Biochemist: The target is a bacterial DUF1203 domain-containing protein: MKNDFLILPLDGNLFAEEHQATLMAAGARWVEVDSRPAFPCRVTLEEAKVGERVLLLTFCHHETESPYKATGPIFVREQAKTVTLSVNEVPPVLRHRLLSLRGYAANGEMLDADVTEGADVQSVIDCLFDNAAIEYIHIHNAKQGCFSCKVVRA

The starting binder is a nanobody, numbered sequentially along its chain: EVQLLESGGGLVQPGGSLRLSCAASGRTSSIAVMAWFRQAPGKERELVSEILLFGGTNYADSVKGRFTISRDNSKNTLYLQMNSLKPEDTAVYYCNAVSLSEKGPGDYWGQGTLVTVSS

Here is the predicted structure of the unmutated complex.
């Protein structure tokens, strides 16, 4: 692998208790996890467990001036603590999914994209980063289309 | 940052109409909801109406059927059409925007525009 990378979760402080009134005013709501874990958290990069509740909200995950600006739904576990990942580490929640990878220039224009099984995501990240103009990658779940996480060069 | 600038307030007789405008500028792409609030003298600020990013609207019971909130995304402008105005609608009207992005939740307010309903 030629290009070291770091997968970045959302910062848990964005969803801290001090922001709850503002989040609810913007339409966030609590959802009970009541059957199978199917609620991937964007802060811990783990599936929420039955018996937890998760925050569901509309979130601007690509805030840019380009036409590729994007807002969409995310889940965040109650009291989620930001996960720390090592260089080239892929969280298990990604390995079991079909993923869309979107490579962006610094100005937020999409330069390249690919779809892959999560088991192959490291090789696809490496391939996309062979283009030096790609500054960061967004990973989405290919089926539902939801934003998952950001990837930067390490 | 988001800047909000209200206009369209003024003096109007009971039963009259006014249209308030709120021009949004700056980092507007992360705005999830926009709203109108009002504050009458000696009273707490109250929500009048709100519009969510994808078009859902809510109204205070006191204004339902008389007020209509709308947004022109091409101009980044929020409107409040106020019909059948009553003296009880007299207040300073504030534009509010709430944003949600990696820069954190943002809560932005305009300076307000005065609406007076008096015979």
């Amino acid at each position: 692998m030629k290009n070291d990378f770091l997968i970045l979760p959302l910062d848990g402080n964005l969803f801290a208790e001090e922001h709850q009134a503002t989040l609810m005013a913007a339409g966030a709501r609590w959802v009970e996890v009541d059957s199978r874990p199917a609620f991937p958290c964007r802060v811990t990069l783990e599936e929420a467990k039955v018996g937890e509740r998760v925050l569901l909200l509309t979130f601007c995950h690509h805030e840019t001036e380009s036409p590729y600006k994007a807002t969409g739904p995310i889940f965040v576990r109650e009291q989620a603590k930001t996960v720390t990942l090592s260089v080239n580490e892929v969280p298990p929640v990604l390995r079991h999914r079909l993923l869309s990878l979107r490579g962006y220039a610094a100005n937020g224009e999409m330069l390249d994209a690919d779809v892959t099984e999560g088991a192959d995501v490291q090789s696809v990240i490496d391939c996309l980063f062979d283009n030096a103009a790609i500054e960061y990658i967004h990973i989405h779940n290919a089926k539902q289309g939801c934003f998952s996480c950001k990837v930067v060069r390490a | 940052e988001v800047q909000l600038l209200e206009s369209g307030g003024g003096l109007v007789q009971p039963g009259g109409s006014l249209r308030l405008s709120c021009a949004a500028s700056g980092r507007t792409s992360s705005i999830a909801v926009m709203a109108w609030f009002r504050q009458a003298p000696g009273k707490e600020r109250e929500l009048v109406s709100e519009i969510l990013l994808f078009g859902g609207t809510n109204y205070a019971d006191s204004v339902k059927g008389r007020f209509t909130i709308s947004r022109d995304n091409s101009k980044n402008t929020l409107y409040l059409q106020m019909n059948s105005l009553k003296p009880e609608d007299t207040a300073v009207y504030y534009c509010n925007a709430v944003s949600l992005s990696e820069k954190g939740p943002g809560d932005y307010w305009g300076q307000g525009t005065l609406v007076t309903v008096s015979s």

How does it sit?

Structural biologist: All the structures and binding outcomes here are computed rather than measured. The binder's CDR3 lays V98, L100 and P105 against a helical patch formed by target H19, T22, L23 and A26. L100 also makes a backbone-to-backbone hydrogen bond with target C60, and E102 rests on target L10 and F59. Target E63 draws a salt bridge from binder R27 and hydrogen bonds from S30 and S101. The best design so far serves as the template for each mutant.

Biochemist: What happens with V to L at position 33 and S to W at position 101?

Structural biologist: Predicted binding is weaker. In the template, V33 touches target A26, while S101 sits against target C60 and bonds to E63. The mutant has no reliable pose. Tryptophan may be too bulky for the serine's place, but either substitution could be responsible.

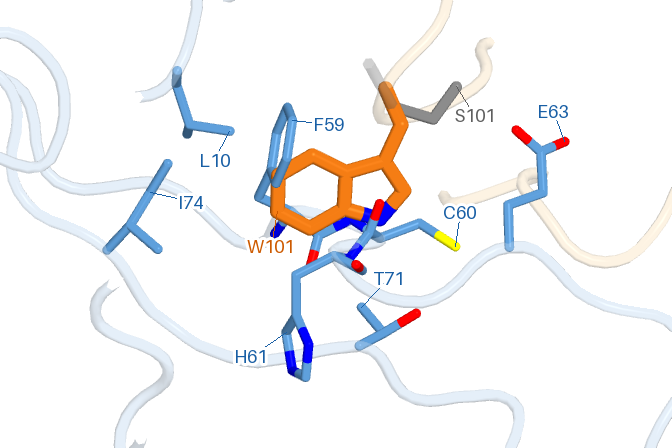
S to W at position 101, overlaid on the template's pose near target C60 and E63, with the old side chain gray, the new one orange and target residues blue. Each close-up shows one of several predicted models, with close polar atoms joined by dashes; the description keeps to bonds found in a majority of the models.

Biochemist: And S to M at position 30, in CDR1?

Structural biologist: That is predicted to be severely damaging. S30 fits against target C60 and E63, and the mutant cannot be placed with confidence. Methionine is longer and lacks the hydroxyl that bonds to E63, so either crowding or the missing bond might explain it.

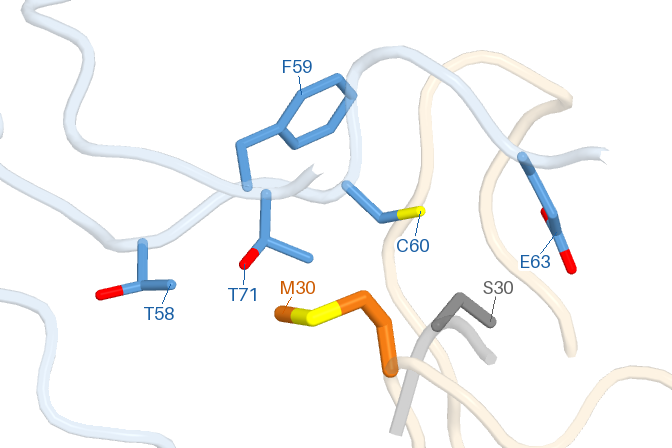
S to M at position 30, beside target C60, E63 and T71.

Biochemist: What about K to F at position 103 with P to V at position 105?

Structural biologist: The pair is predicted to be tolerated, without a gain, so the template stays. F103 lies against target E63, which lysine only grazed, and V105 keeps target H19 while trading T22 for L14. Binder E102 leaves target L10 and F59 for a salt bridge with K150. Gains and losses along CDR3 seem to cancel.

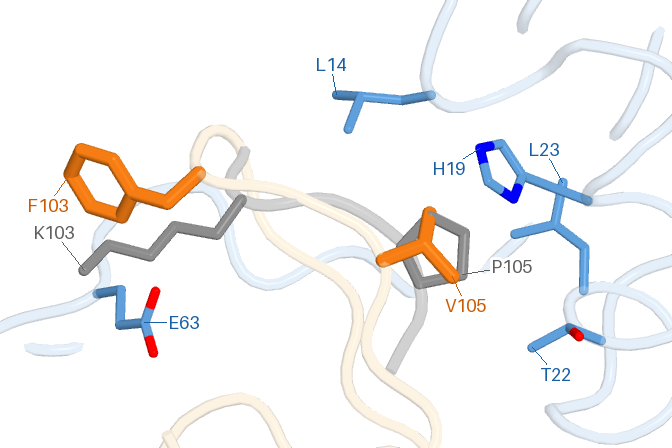
K to F at position 103 and P to V at position 105, with target L14, H19, T22 and E63.

Biochemist: How does L to E at position 53, in CDR2, fare?

Structural biologist: Predicted binding is essentially unchanged, and the substitution is not kept. Leucine rests on target T71, whereas glutamate only brushes T58 and T71. Binder V98 meanwhile picks up target T22. The leucine contact may contribute little, or its loss may be offset.

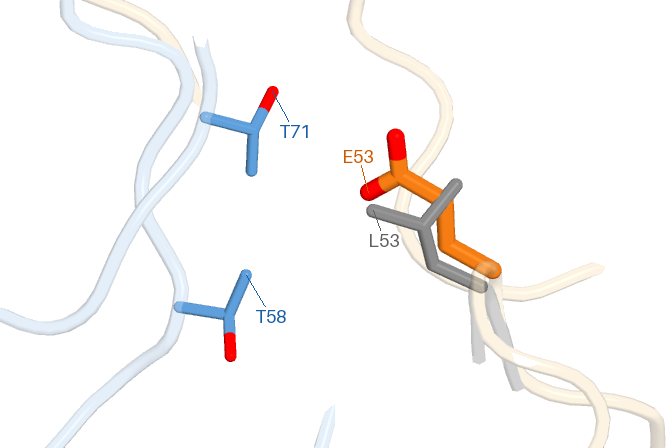
L to E at position 53, near target T58 and T71.

Biochemist: What of V to M at position 33 with S to F at position 101?

Structural biologist: The modelled interface deteriorates sharply, and no dependable pose emerges. Phenylalanine cannot reproduce the serine's hydrogen bond to target E63, and methionine needs more room than valine beside target A26. Enlarging both residues again appears costly, though their effects cannot be separated.

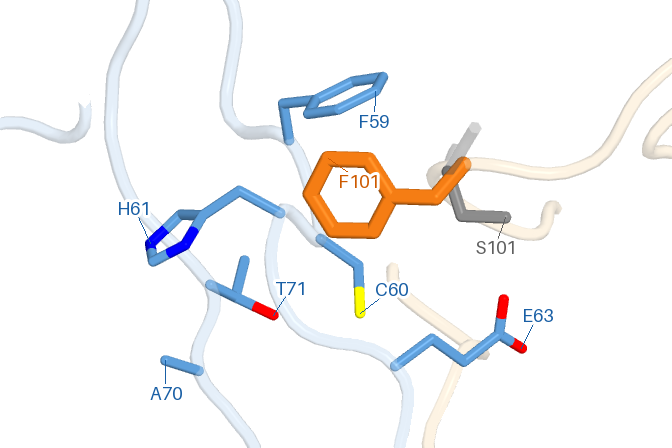
S to F at position 101, overlaid on the template's pose near target C60, H61 and E63.

Biochemist: And R to K at position 27 with L to F at position 100?

Structural biologist: This mutant is predicted to bind more weakly, and its placement is uncertain. Lysine keeps the charge but may reach target E63 less well than arginine. A rigid ring might also fit poorly where leucine meets target L23 and A26, straining the backbone bond to C60.

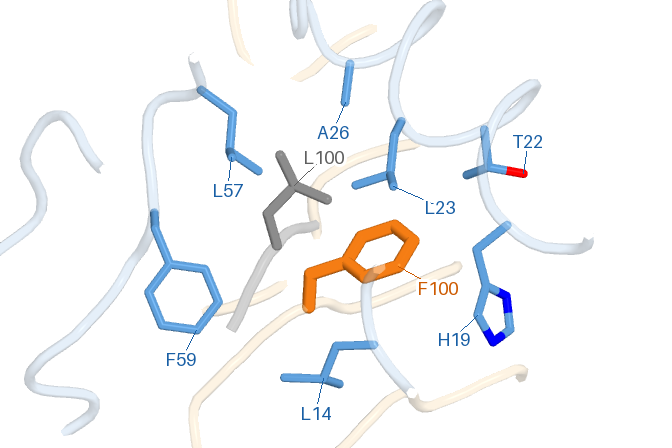
L to F at position 100, among target L23, A26, L57 and F59.

Biochemist: What does R to L at position 27 do alone?

Structural biologist: It is predicted to be damaging. There is no trustworthy pose to inspect, but uncharged leucine cannot form arginine's salt bridge with target E63, which suggests that this pairing helps hold CDR1 in place.

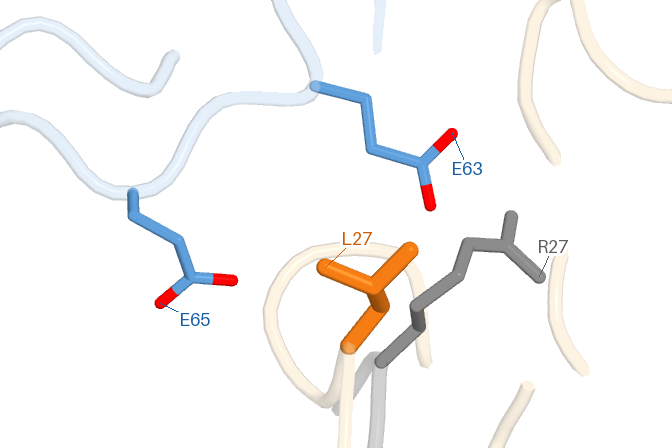
R to L at position 27, near target E63 and E65.

Biochemist: How about V to I at position 98, in CDR3?

Structural biologist: The modelled interface improves, and this mutant becomes the template. Valine touches target A26, while isoleucine, one carbon larger, covers both A25 and A26. Those small alanines plausibly leave room for extra hydrophobic bulk. Binder F54 also gains contact with target T58.

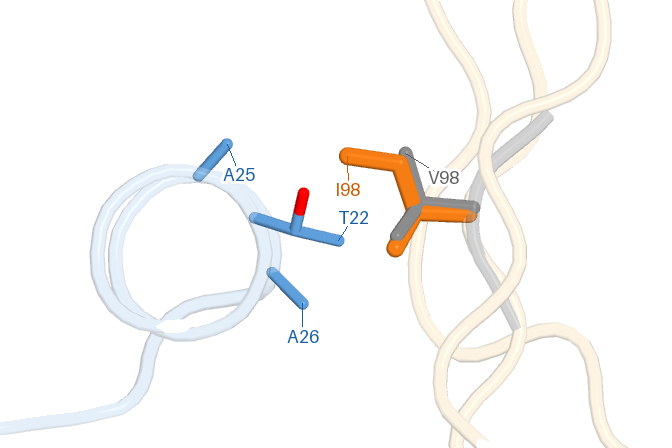
V to I at position 98, beside target T22, A25 and A26.

Biochemist: What follows from S to P at position 29 with S to M at position 30?

Structural biologist: Predicted binding is much weaker. S29 only skims the target, but S30 contacts target C60 and bonds to E63. The mutant has no convincing pose. Methionine was already harmful alone, making it the likely cause, although proline could also distort the loop.

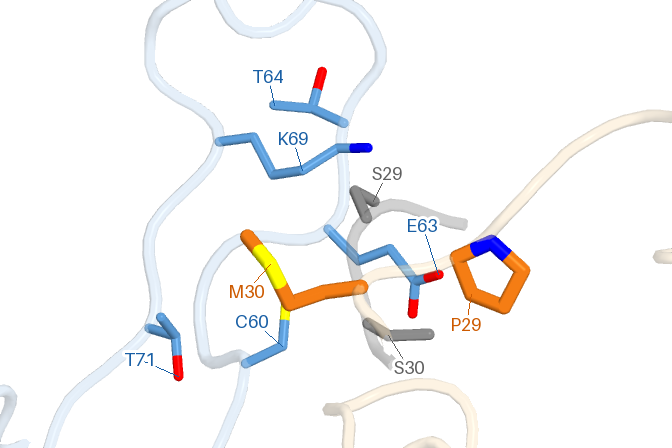
S to P at position 29 and S to M at position 30, near target C60, E63 and K69.

Biochemist: And A to N at position 32 with L to F at position 53?

Structural biologist: Together they are predicted to be advantageous, and both enter the template. Alanine hardly reaches target A26, whereas asparagine's amide hydrogen-bonds to the backbone of target T58. F53 keeps the contact with target T71 and spreads its broader face onto T58. Either substitution, or both, could supply the gain.

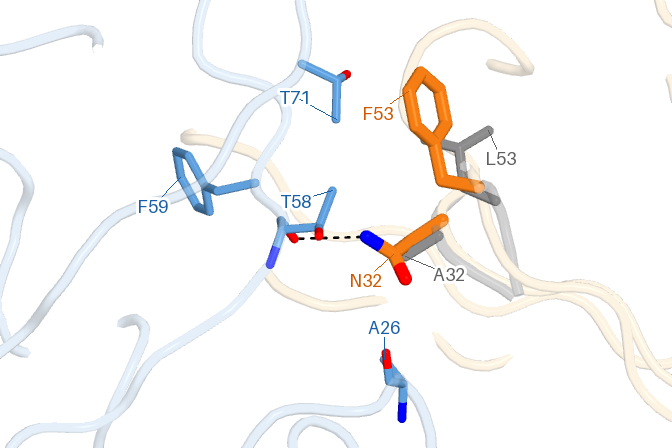
A to N at position 32 and L to F at position 53, with target A26, T58 and T71.

Biochemist: What about S to R at position 29 with S to N at position 101?

Structural biologist: The modelled interface deteriorates greatly. R29 gains a salt bridge with target E65, but N101 loses the serine's close fit against target C60 and its hydrogen bond to E63. I infer that a new peripheral charge pair cannot make up for disturbing position 101, though neither substitution is seen alone.

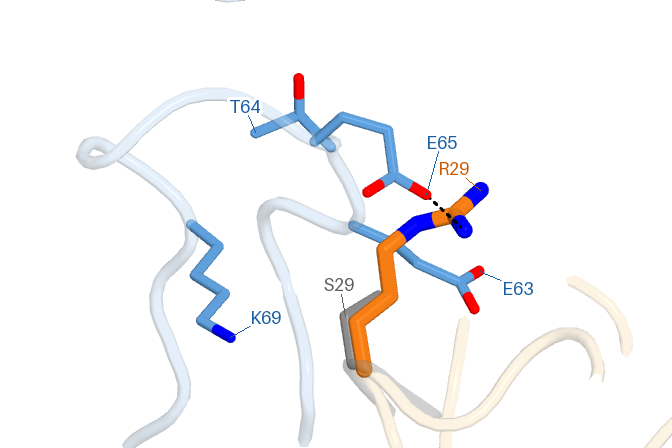
S to R at position 29, near target E63, T64, E65 and K69.

Biochemist: How do S to A at position 30 and L to F at position 52 fare?

Structural biologist: Predicted binding is stronger, so both are carried forward. A30 still nestles against target C60 and E63, without the hydrogen bond. F52 reaches target A26, where leucine had no consistent contact, although F53 slips off target T58. The credit cannot be divided, but alanine's acceptability suggests that methionine's problem at position 30 is size.

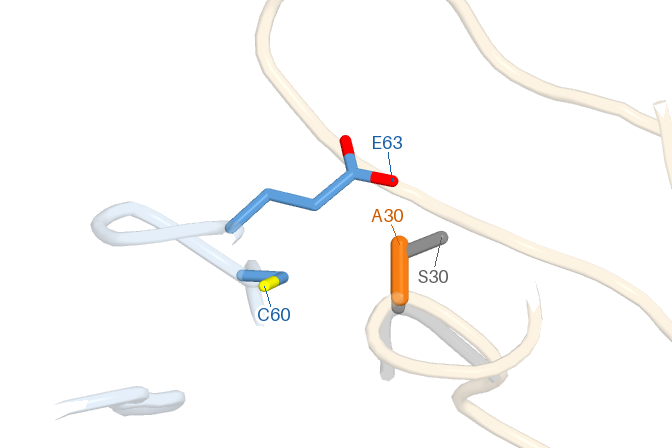
S to A at position 30, beside target C60 and E63.

Biochemist: And R to V at position 27 with E to W at position 102?

Structural biologist: That combination is predicted to be damaging. W102 retains target L10 and F59, adds H61, F147 and K150, and bonds to the H61 backbone. However, V27 gives up the salt bridge to target E63, binder A30 loses its contact with that residue, and S101 loses target C60. These losses apparently outweigh the tryptophan's wider reach.

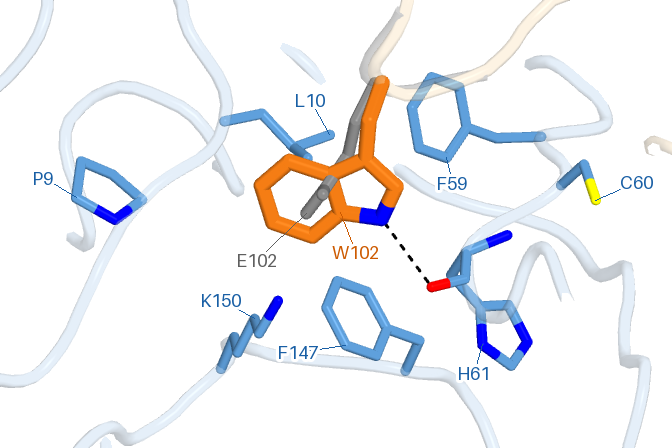
E to W at position 102, among target L10, F59, H61, F147 and K150.

Biochemist: What happens with N to Q at position 32 and F to L at position 54?

Structural biologist: The modelled interface deteriorates. Q32 still touches target T58 but no longer bonds to its backbone, perhaps because the longer chain misplaces the amide. The smaller L54 fails to keep phenylalanine's contact with T58. Either loss could matter.

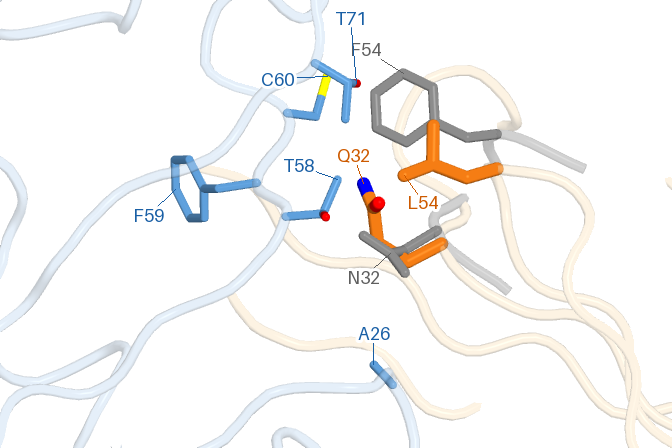
N to Q at position 32 and F to L at position 54, near target T58, F59 and T71.

Biochemist: What of S to G at position 29 with E to Y at position 102?

Structural biologist: Weaker binding is predicted. Position 29 remains at the fringe, while Y102 keeps target L10 and trades F59 for H61, bonding to its backbone. Binder A30 and K103 lose their packing against target E63, and S101 against C60. The ring may be shifting the loops, or glycine may loosen CDR1.

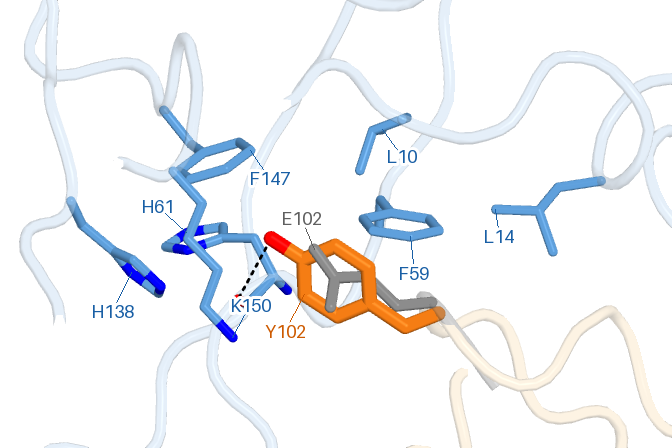
E to Y at position 102, with target L10, F59, H61 and K150.

Biochemist: And F to G at position 54 with E to Y at position 102?

Structural biologist: Predicted binding is weaker here too. Glycine removes the ring that rested on target T58. Y102 again bonds to the target H61 backbone, and again S101 loses target C60 and K103 loses E63. The repetition suggests that an aromatic residue at 102 displaces its neighbours, though it never appears as a lone substitution.

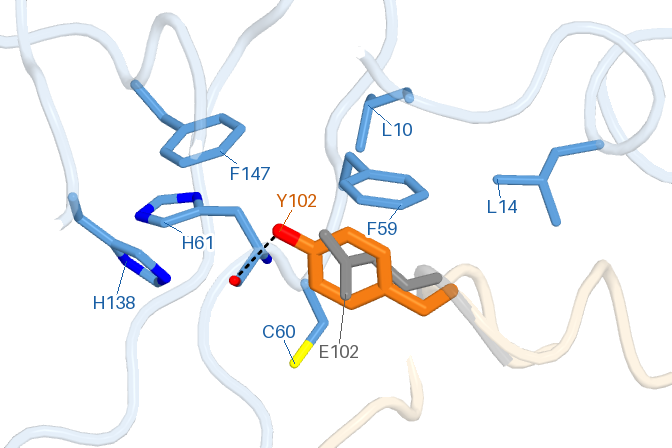
E to Y at position 102, with target L10, F59, C60 and H61.

Biochemist: Which design comes out best overall?

Structural biologist: The template carrying S to A at position 30, A to N at position 32, L to F at positions 52 and 53, and V to I at position 98. Its predicted binding is much stronger than the starting design's, and its interface is modelled with confidence. Its sequence is: EVQLLESGGGLVQPGGSLRLSCAASGRTSAINVMAWFRQAPGKERELVSEIFFFGGTNYADSVKGRFTISRDNSKNTLYLQMNSLKPEDTAVYYCNAISLSEKGPGDYWGQGTLVTVSS

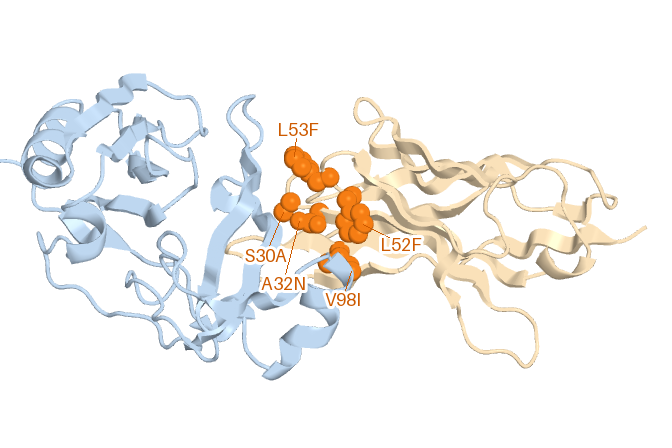
The final complex, with the target pale blue, the binder pale orange and side chains that differ from the start as orange spheres.

Biochemist: So what does this target want from a binder?

Structural biologist: The predictions favor hydrophobic cover for the target's helical patch, with binder V33, F52, I98 and L100 around A26, and P105 against L14 and H19. Along the target's strands, they favor L100's backbone bond to C60, asparagine at 32 bonding to the T58 backbone, and aromatic rings at 53 and 54 against T71 and T58. Around target C60 and E63, they favor arginine at 27 for the salt bridge, a small residue at 30 and serine at 101.

They argue against a long side chain at 30 and against losing the charge at 27. Less directly, since the evidence comes from paired substitutions, they disfavor larger residues at 33, 100 and 101, smaller ones at 54, and aromatics at 102. Extra contacts do not appear to pay when they cost the close fit around target C60 and E63.